# Fitting a minibinder to a phosphonate transporter

A protein surface that mixes charges, polar groups and exposed hydrophobic side chains poses a chemical problem: a binder must cover the greasy parts while replacing the hydrogen bonds that displaced water once supplied. Here that surface belonged to a phosphonate transporter from an unclassified Sphingomonas, and its partner was a 72-residue minibinder.

Target sequence: MSEASFETVAIGDLDGMTADERDALPYGVVGFGADTNVAIYNATEARMSGLDPSTVVGVPFFDAVGQCMNNFMVAQRFEDEAAIDDIIPYVLTLRMRPTKVRLRLLADQEIPYRYILIER

Starting binder: MDPEAVLKLIDSMNLSELKEFAKNRNRQYERWGKKRLKKYAKMSEEKIAKIFKISLKNTILNELEFGIYDEN

All structures and outcomes here were computed from a model, and none was verified by measurement. Each mutant carried one or more swaps made on the running best, initially the starting binder, whose helices 3 and 4 faced the target.

## The target's strands and Phe72 loop

The predicted verdict on p.Tyr40Phe + p.Glu65Arg was strongly destabilizing for binding. On helix 3, binder Tyr40 had hydrogen-bonded to target Asp63 and Asn70, while Glu65 on helix 4 had rested against target Val91 and formed a salt bridge with Lys100. The mutant could not be placed reliably. Either the missing hydroxyl or the reversed charge could have been responsible.

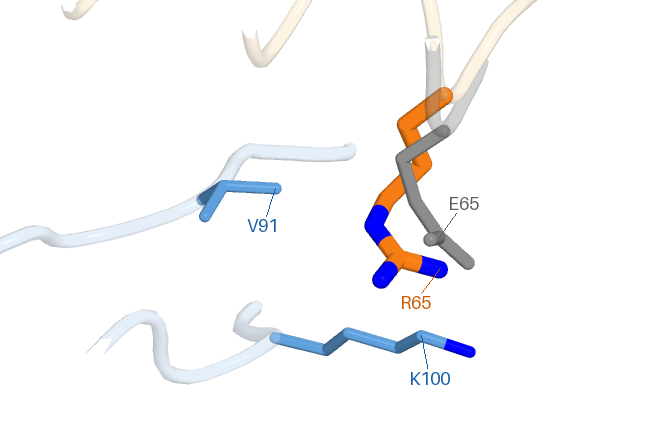
The p.Glu65Arg swap beside target Val91 and Lys100, with the old side chain gray, the new one orange and target residues blue. The close-ups each come from a single predicted structure, whose polar contacts are dashed; the text follows the consensus of the predictions, so the two can differ.

Against the running best, p.Asn58Leu + p.Leu61Met was predicted to make a far poorer binder. On helix 4, Asn58 had hydrogen-bonded to target Tyr90 and the Val91 backbone, whereas binder Leu61 had only grazed the surface. No dependable arrangement emerged. Leucine cannot replace an amide's hydrogen bonds, a plausible cause, although the swaps were not separated.

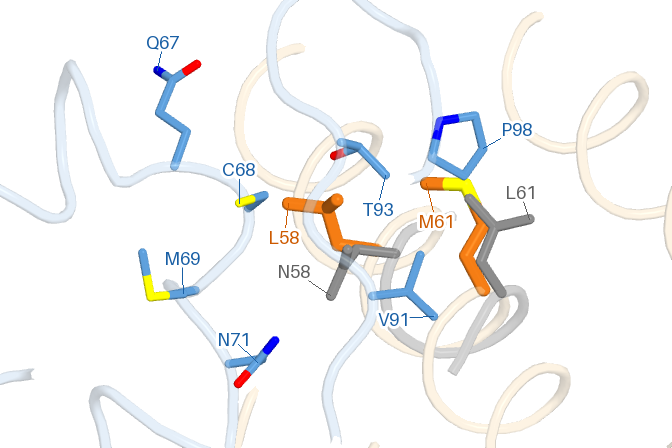
The p.Asn58Leu + p.Leu61Met mutant laid onto the earlier pose, near target Cys68, Asn71, Val91, Thr93 and Pro98.

The bottom line on p.Gln28Asn + p.Glu65Ser was poorer predicted binding. The shorter amide at binder position 28, on helix 3, still lay against target Phe72, but serine scarcely reached target Val91 and Lys100. Losing the salt bridge probably outweighed new contacts made by binder Asn58 and Leu61.

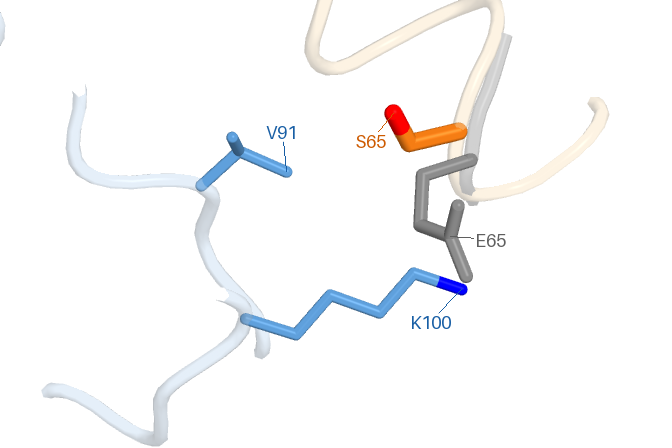
The p.Glu65Ser swap beside target Val91 and Lys100.

For p.Glu65Lys, the computed verdict was a large destabilization of binding. A positive side chain replaced the acidic partner of target Lys100, and the binder had no reliable placement. Charge repulsion would explain why both basic replacements fared worse than the mutant containing serine.

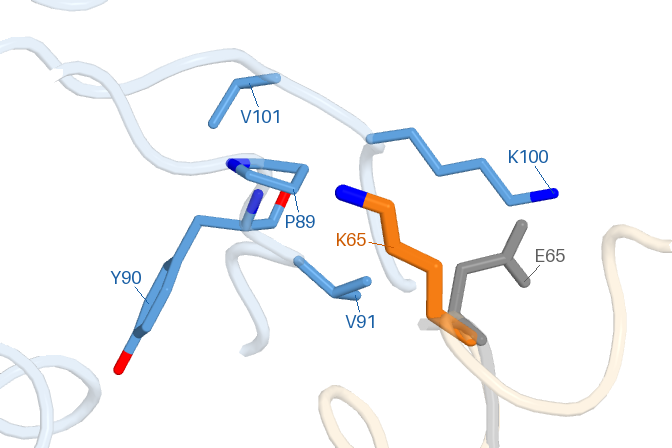
The p.Glu65Lys swap near target Tyr90, Val91 and Lys100.

Compared with the running best, p.Gln28Lys was predicted to yield a better binder, and it was carried forward. Lysine lay against target Phe72 as glutamine had, while binder Asn58 gained a hydrogen bond to target Thr93. Lysine's long hydrocarbon stem may suit the aromatic ring, but the contacts did not clearly explain the gain.

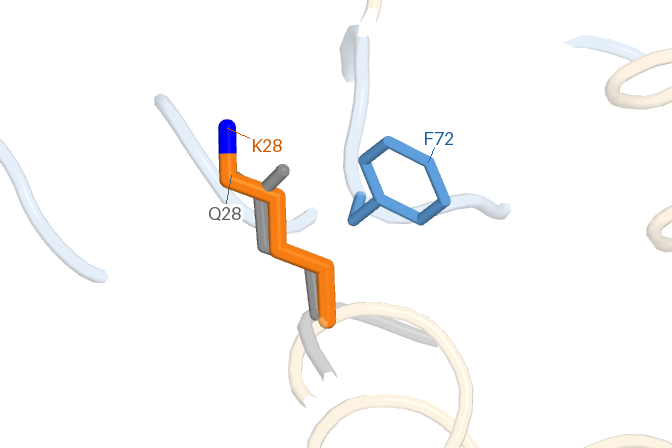
The p.Gln28Lys swap beside target Phe72.

The upshot of p.Lys28Met + p.Glu63Asp was much poorer predicted binding. Binder Lys28 had touched target Phe72, binder Glu63 had lacked a steady partner on the target, and the mutant found no trustworthy pose. The lost positive charge or aspartate's weaker tendency to form helices might have contributed.

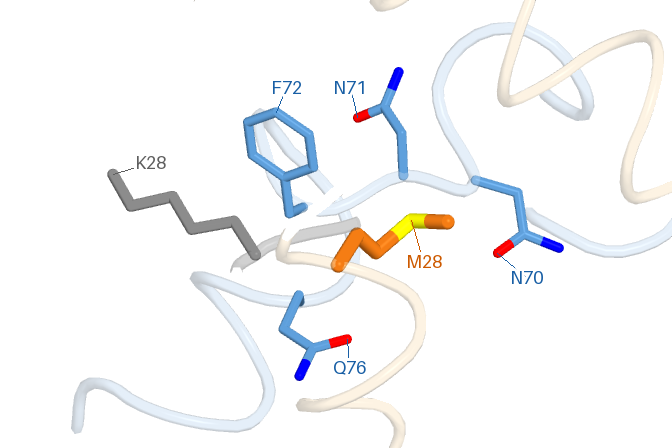
The p.Lys28Met swap laid onto the earlier pose, near target Asn70, Asn71, Phe72 and Gln76.

## Acidic side chains and exposed backbone

The p.Arg36Asn swap was modelled as strongly destabilizing for binding. From helix 3, arginine had hydrogen-bonded to target Asn70 and formed a salt bridge with Glu79. Asparagine merely brushed target Asn70 and Gln76, suggesting that this position needed length and positive charge.

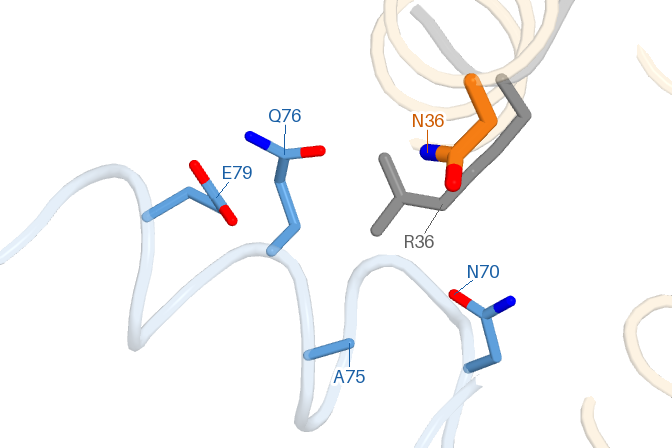
The p.Arg36Asn swap near target Asn70, Ala75, Gln76 and Glu79.

Against the running best, p.Asn62Ala was expected to leave a far poorer binder. On helix 4, Asn62 had nestled among target Met73, Tyr90 and Val91, hydrogen-bonding to the Val91 backbone. Alanine kept only the Met73 contact, and other contacts shifted. The amide apparently both filled space and satisfied a polar group on the strand.

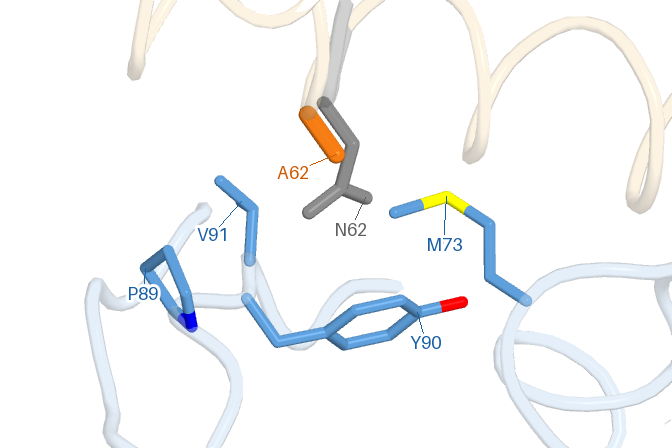
The p.Asn62Ala swap near target Met73, Pro89, Tyr90 and Val91.

The bottom line on p.Arg31Ser + p.Asn58Asp was weaker computed binding. Serine on helix 3 gave up the salt bridge to target Asp80. Binder Asp58 retained contact with target Cys68 and Thr93 but lost hydrogen bonds to Asn71, Tyr90 and the Val91 backbone, perhaps partly because a carboxylate cannot donate them. Either loss could have mattered.

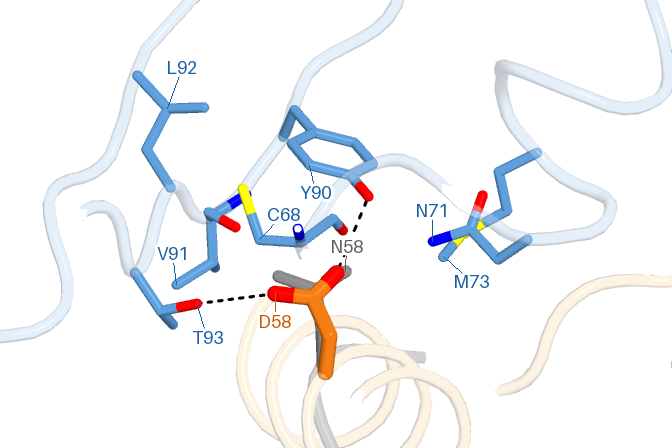
The p.Asn58Asp swap near target Cys68, Asn71, Tyr90, Val91 and Thr93.

The predicted verdict on p.Lys39Val + p.Ile68Val was roughly neutral for binding, and neither swap was kept. Position 39 on helix 3 lost its salt bridge to target Asp63, while binder loop position 68 made no steady contact either way. Binder Arg36 also lost its hydrogen bond to target Asn70, so some polar contacts appeared dispensable.

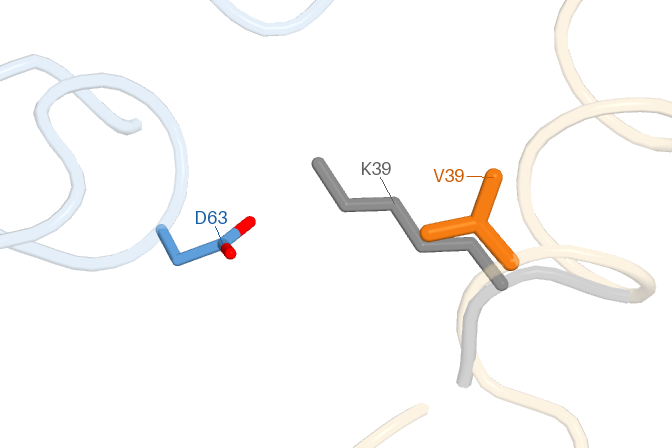
The p.Lys39Val swap beside target Asp63.

## The strand surface and the Asp63 to Cys68 stretch

Relative to the running best, p.Arg36His + p.Phe66Glu was predicted to give a much poorer binder. Histidine lost the bridge to target Glu79 and hardly reached Asn70. On helix 4, Phe66 had covered target Pro89, Tyr90, Val91 and Lys100, whereas glutamate held no lasting contact. A charged group probably suited this largely nonpolar patch badly, though losing the arginine might have sufficed.

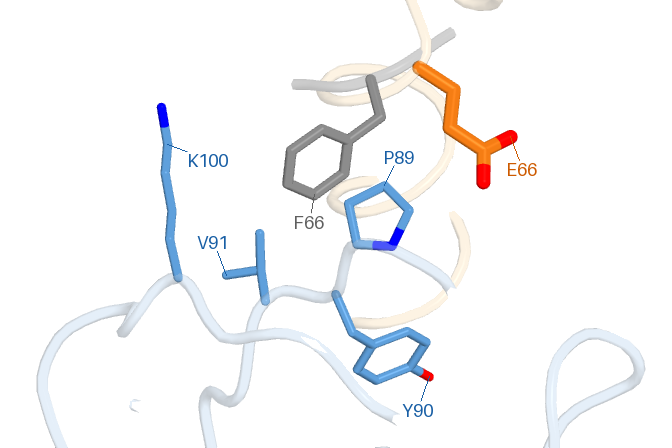
The p.Phe66Glu swap near target Pro89, Tyr90, Val91 and Lys100.

The result for p.Ile54Tyr + p.Leu61Phe was far weaker modelled binding. Both helix 4 positions nevertheless gained contacts. Tyrosine kept isoleucine's contact with target Gln67, adding Cys68 and a hydrogen bond to the Thr93 backbone. Phenylalanine pressed against target Val91, Thr93 and Pro98, where leucine had made only glancing contact. The contacts did not explain the decline, a reminder that touching more need not mean fitting better.

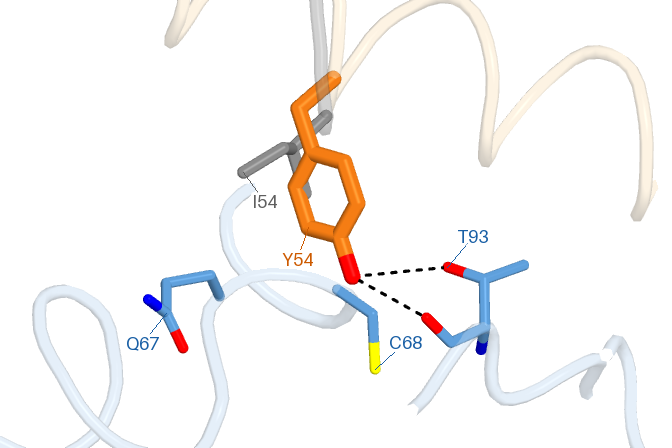
The p.Ile54Tyr swap near target Gln67, Cys68 and Thr93.

For p.Tyr40Val, the computed verdict was severely destabilizing for binding. Valine lost tyrosine's hydrogen bonds to target Asp63 and Asn70. Binder Arg36 switched from target Glu79 to Asp63, binder Arg31 released target Asp80, and binder Trp32 lost its bond to the target's Asn70 backbone. Tyrosine seemed to organize a polar network, consistent with the earlier mutant containing phenylalanine.

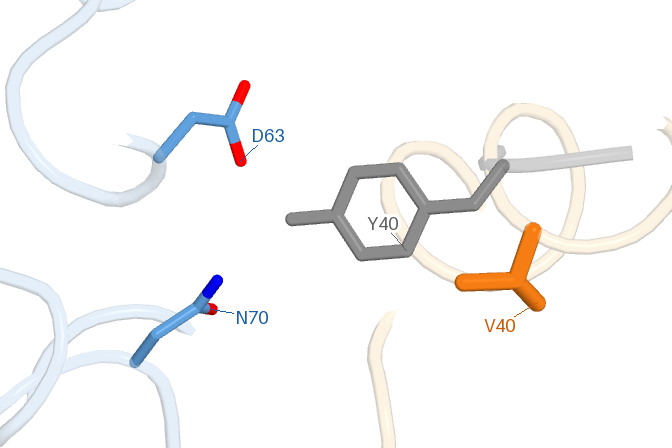
The p.Tyr40Val swap beside target Asp63 and Asn70.

## Around Gln67 and the Asn70 to Met73 loop

Against the running best, p.Thr59Met + p.Ile68Gly was predicted to make a better binder, and both swaps were carried forward. On helix 4, methionine preserved threonine's contacts with target Phe72 and Met73 and also reached Asn71, while binder Trp32 settled against target Gln76. A longer, flexible side chain may have fitted the loop more closely. Binder position 68 still had no steady target contact, but an indirect contribution from glycine could not be excluded.

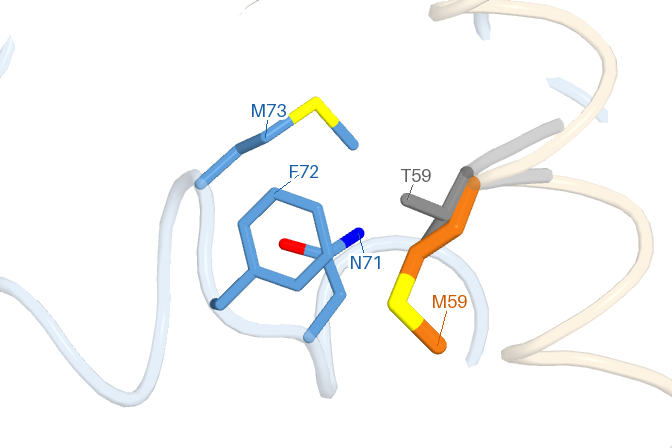
The p.Thr59Met swap near target Asn71, Phe72 and Met73.

The bottom line on p.Lys50Phe was essentially unaffected predicted binding, so the running best stood. This helix 4 lysine had made no persistent target contact, and phenylalanine only skimmed target Gln67. The position was probably too peripheral to bury a ring usefully.

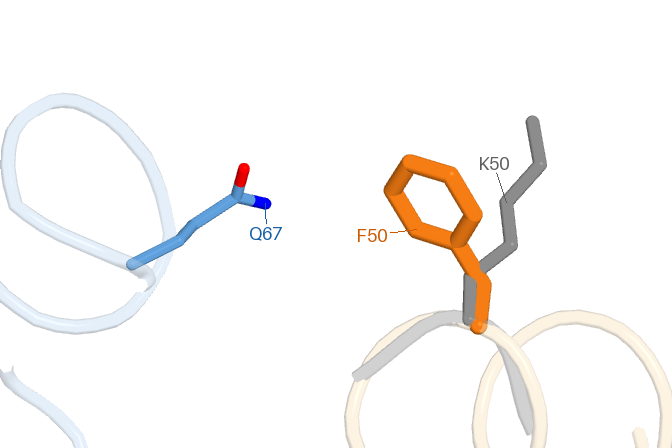
The p.Lys50Phe swap beside target Gln67.

The p.Lys28Arg + p.Ser55Ala mutant was modelled as about neutral for binding and was not retained. Arginine preserved both the positive charge and the contact with target Phe72. Alanine on helix 4 lost serine's hydrogen bond to the target's Asn70 backbone, suggesting that the bond contributed little or that arginine offset its loss.

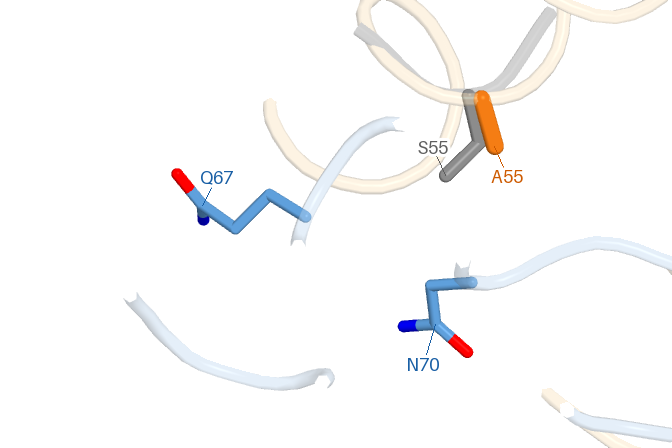
The p.Ser55Ala swap beside target Gln67 and Asn70.

## The whole interface

The overall best design carried p.Gln28Lys + p.Thr59Met + p.Ile68Gly. It was predicted to be far better than the starting binder, and its interface was modelled with confidence.

Final binder: MDPEAVLKLIDSMNLSELKEFAKNRNRKYERWGKKRLKKYAKMSEEKIAKIFKISLKNMILNELEFGGYDEN

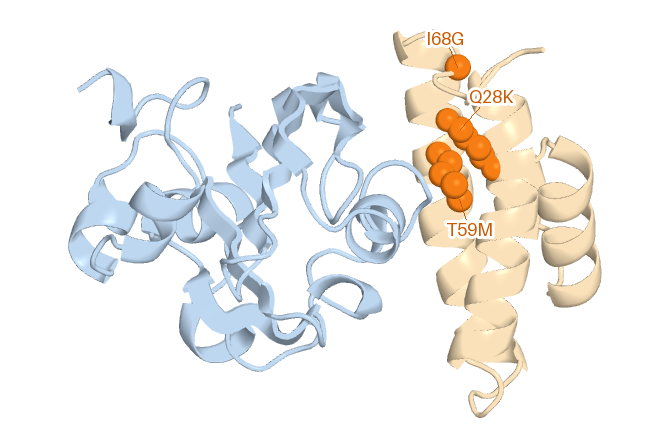
The final complex, with the target pale blue, the binder pale orange and side chains that differ from the start as orange spheres.

On binder helix 3, the predictions favored a long, positive side chain at position 28 against target Phe72, Arg36 reaching target Glu79, and Tyr40 linking target Asp63 and Asn70. Binder Tyr29 and Trp32 against the target loop, and binder Arg31 and Lys35 against target Asp80, completed that face but were never tested individually.

On helix 4, they favored amides at positions 58 and 62 for the target's Val91 backbone and an acid at 65 for target Lys100. Binder Met59 and Phe66 supplied nonpolar cover, although their support, like that for Asn58, came only from paired swaps. The predictions argued against positive charge at binder position 65, shorter side chains at 36, 40 or 62, and aromatic rings introduced together at 54 and 61.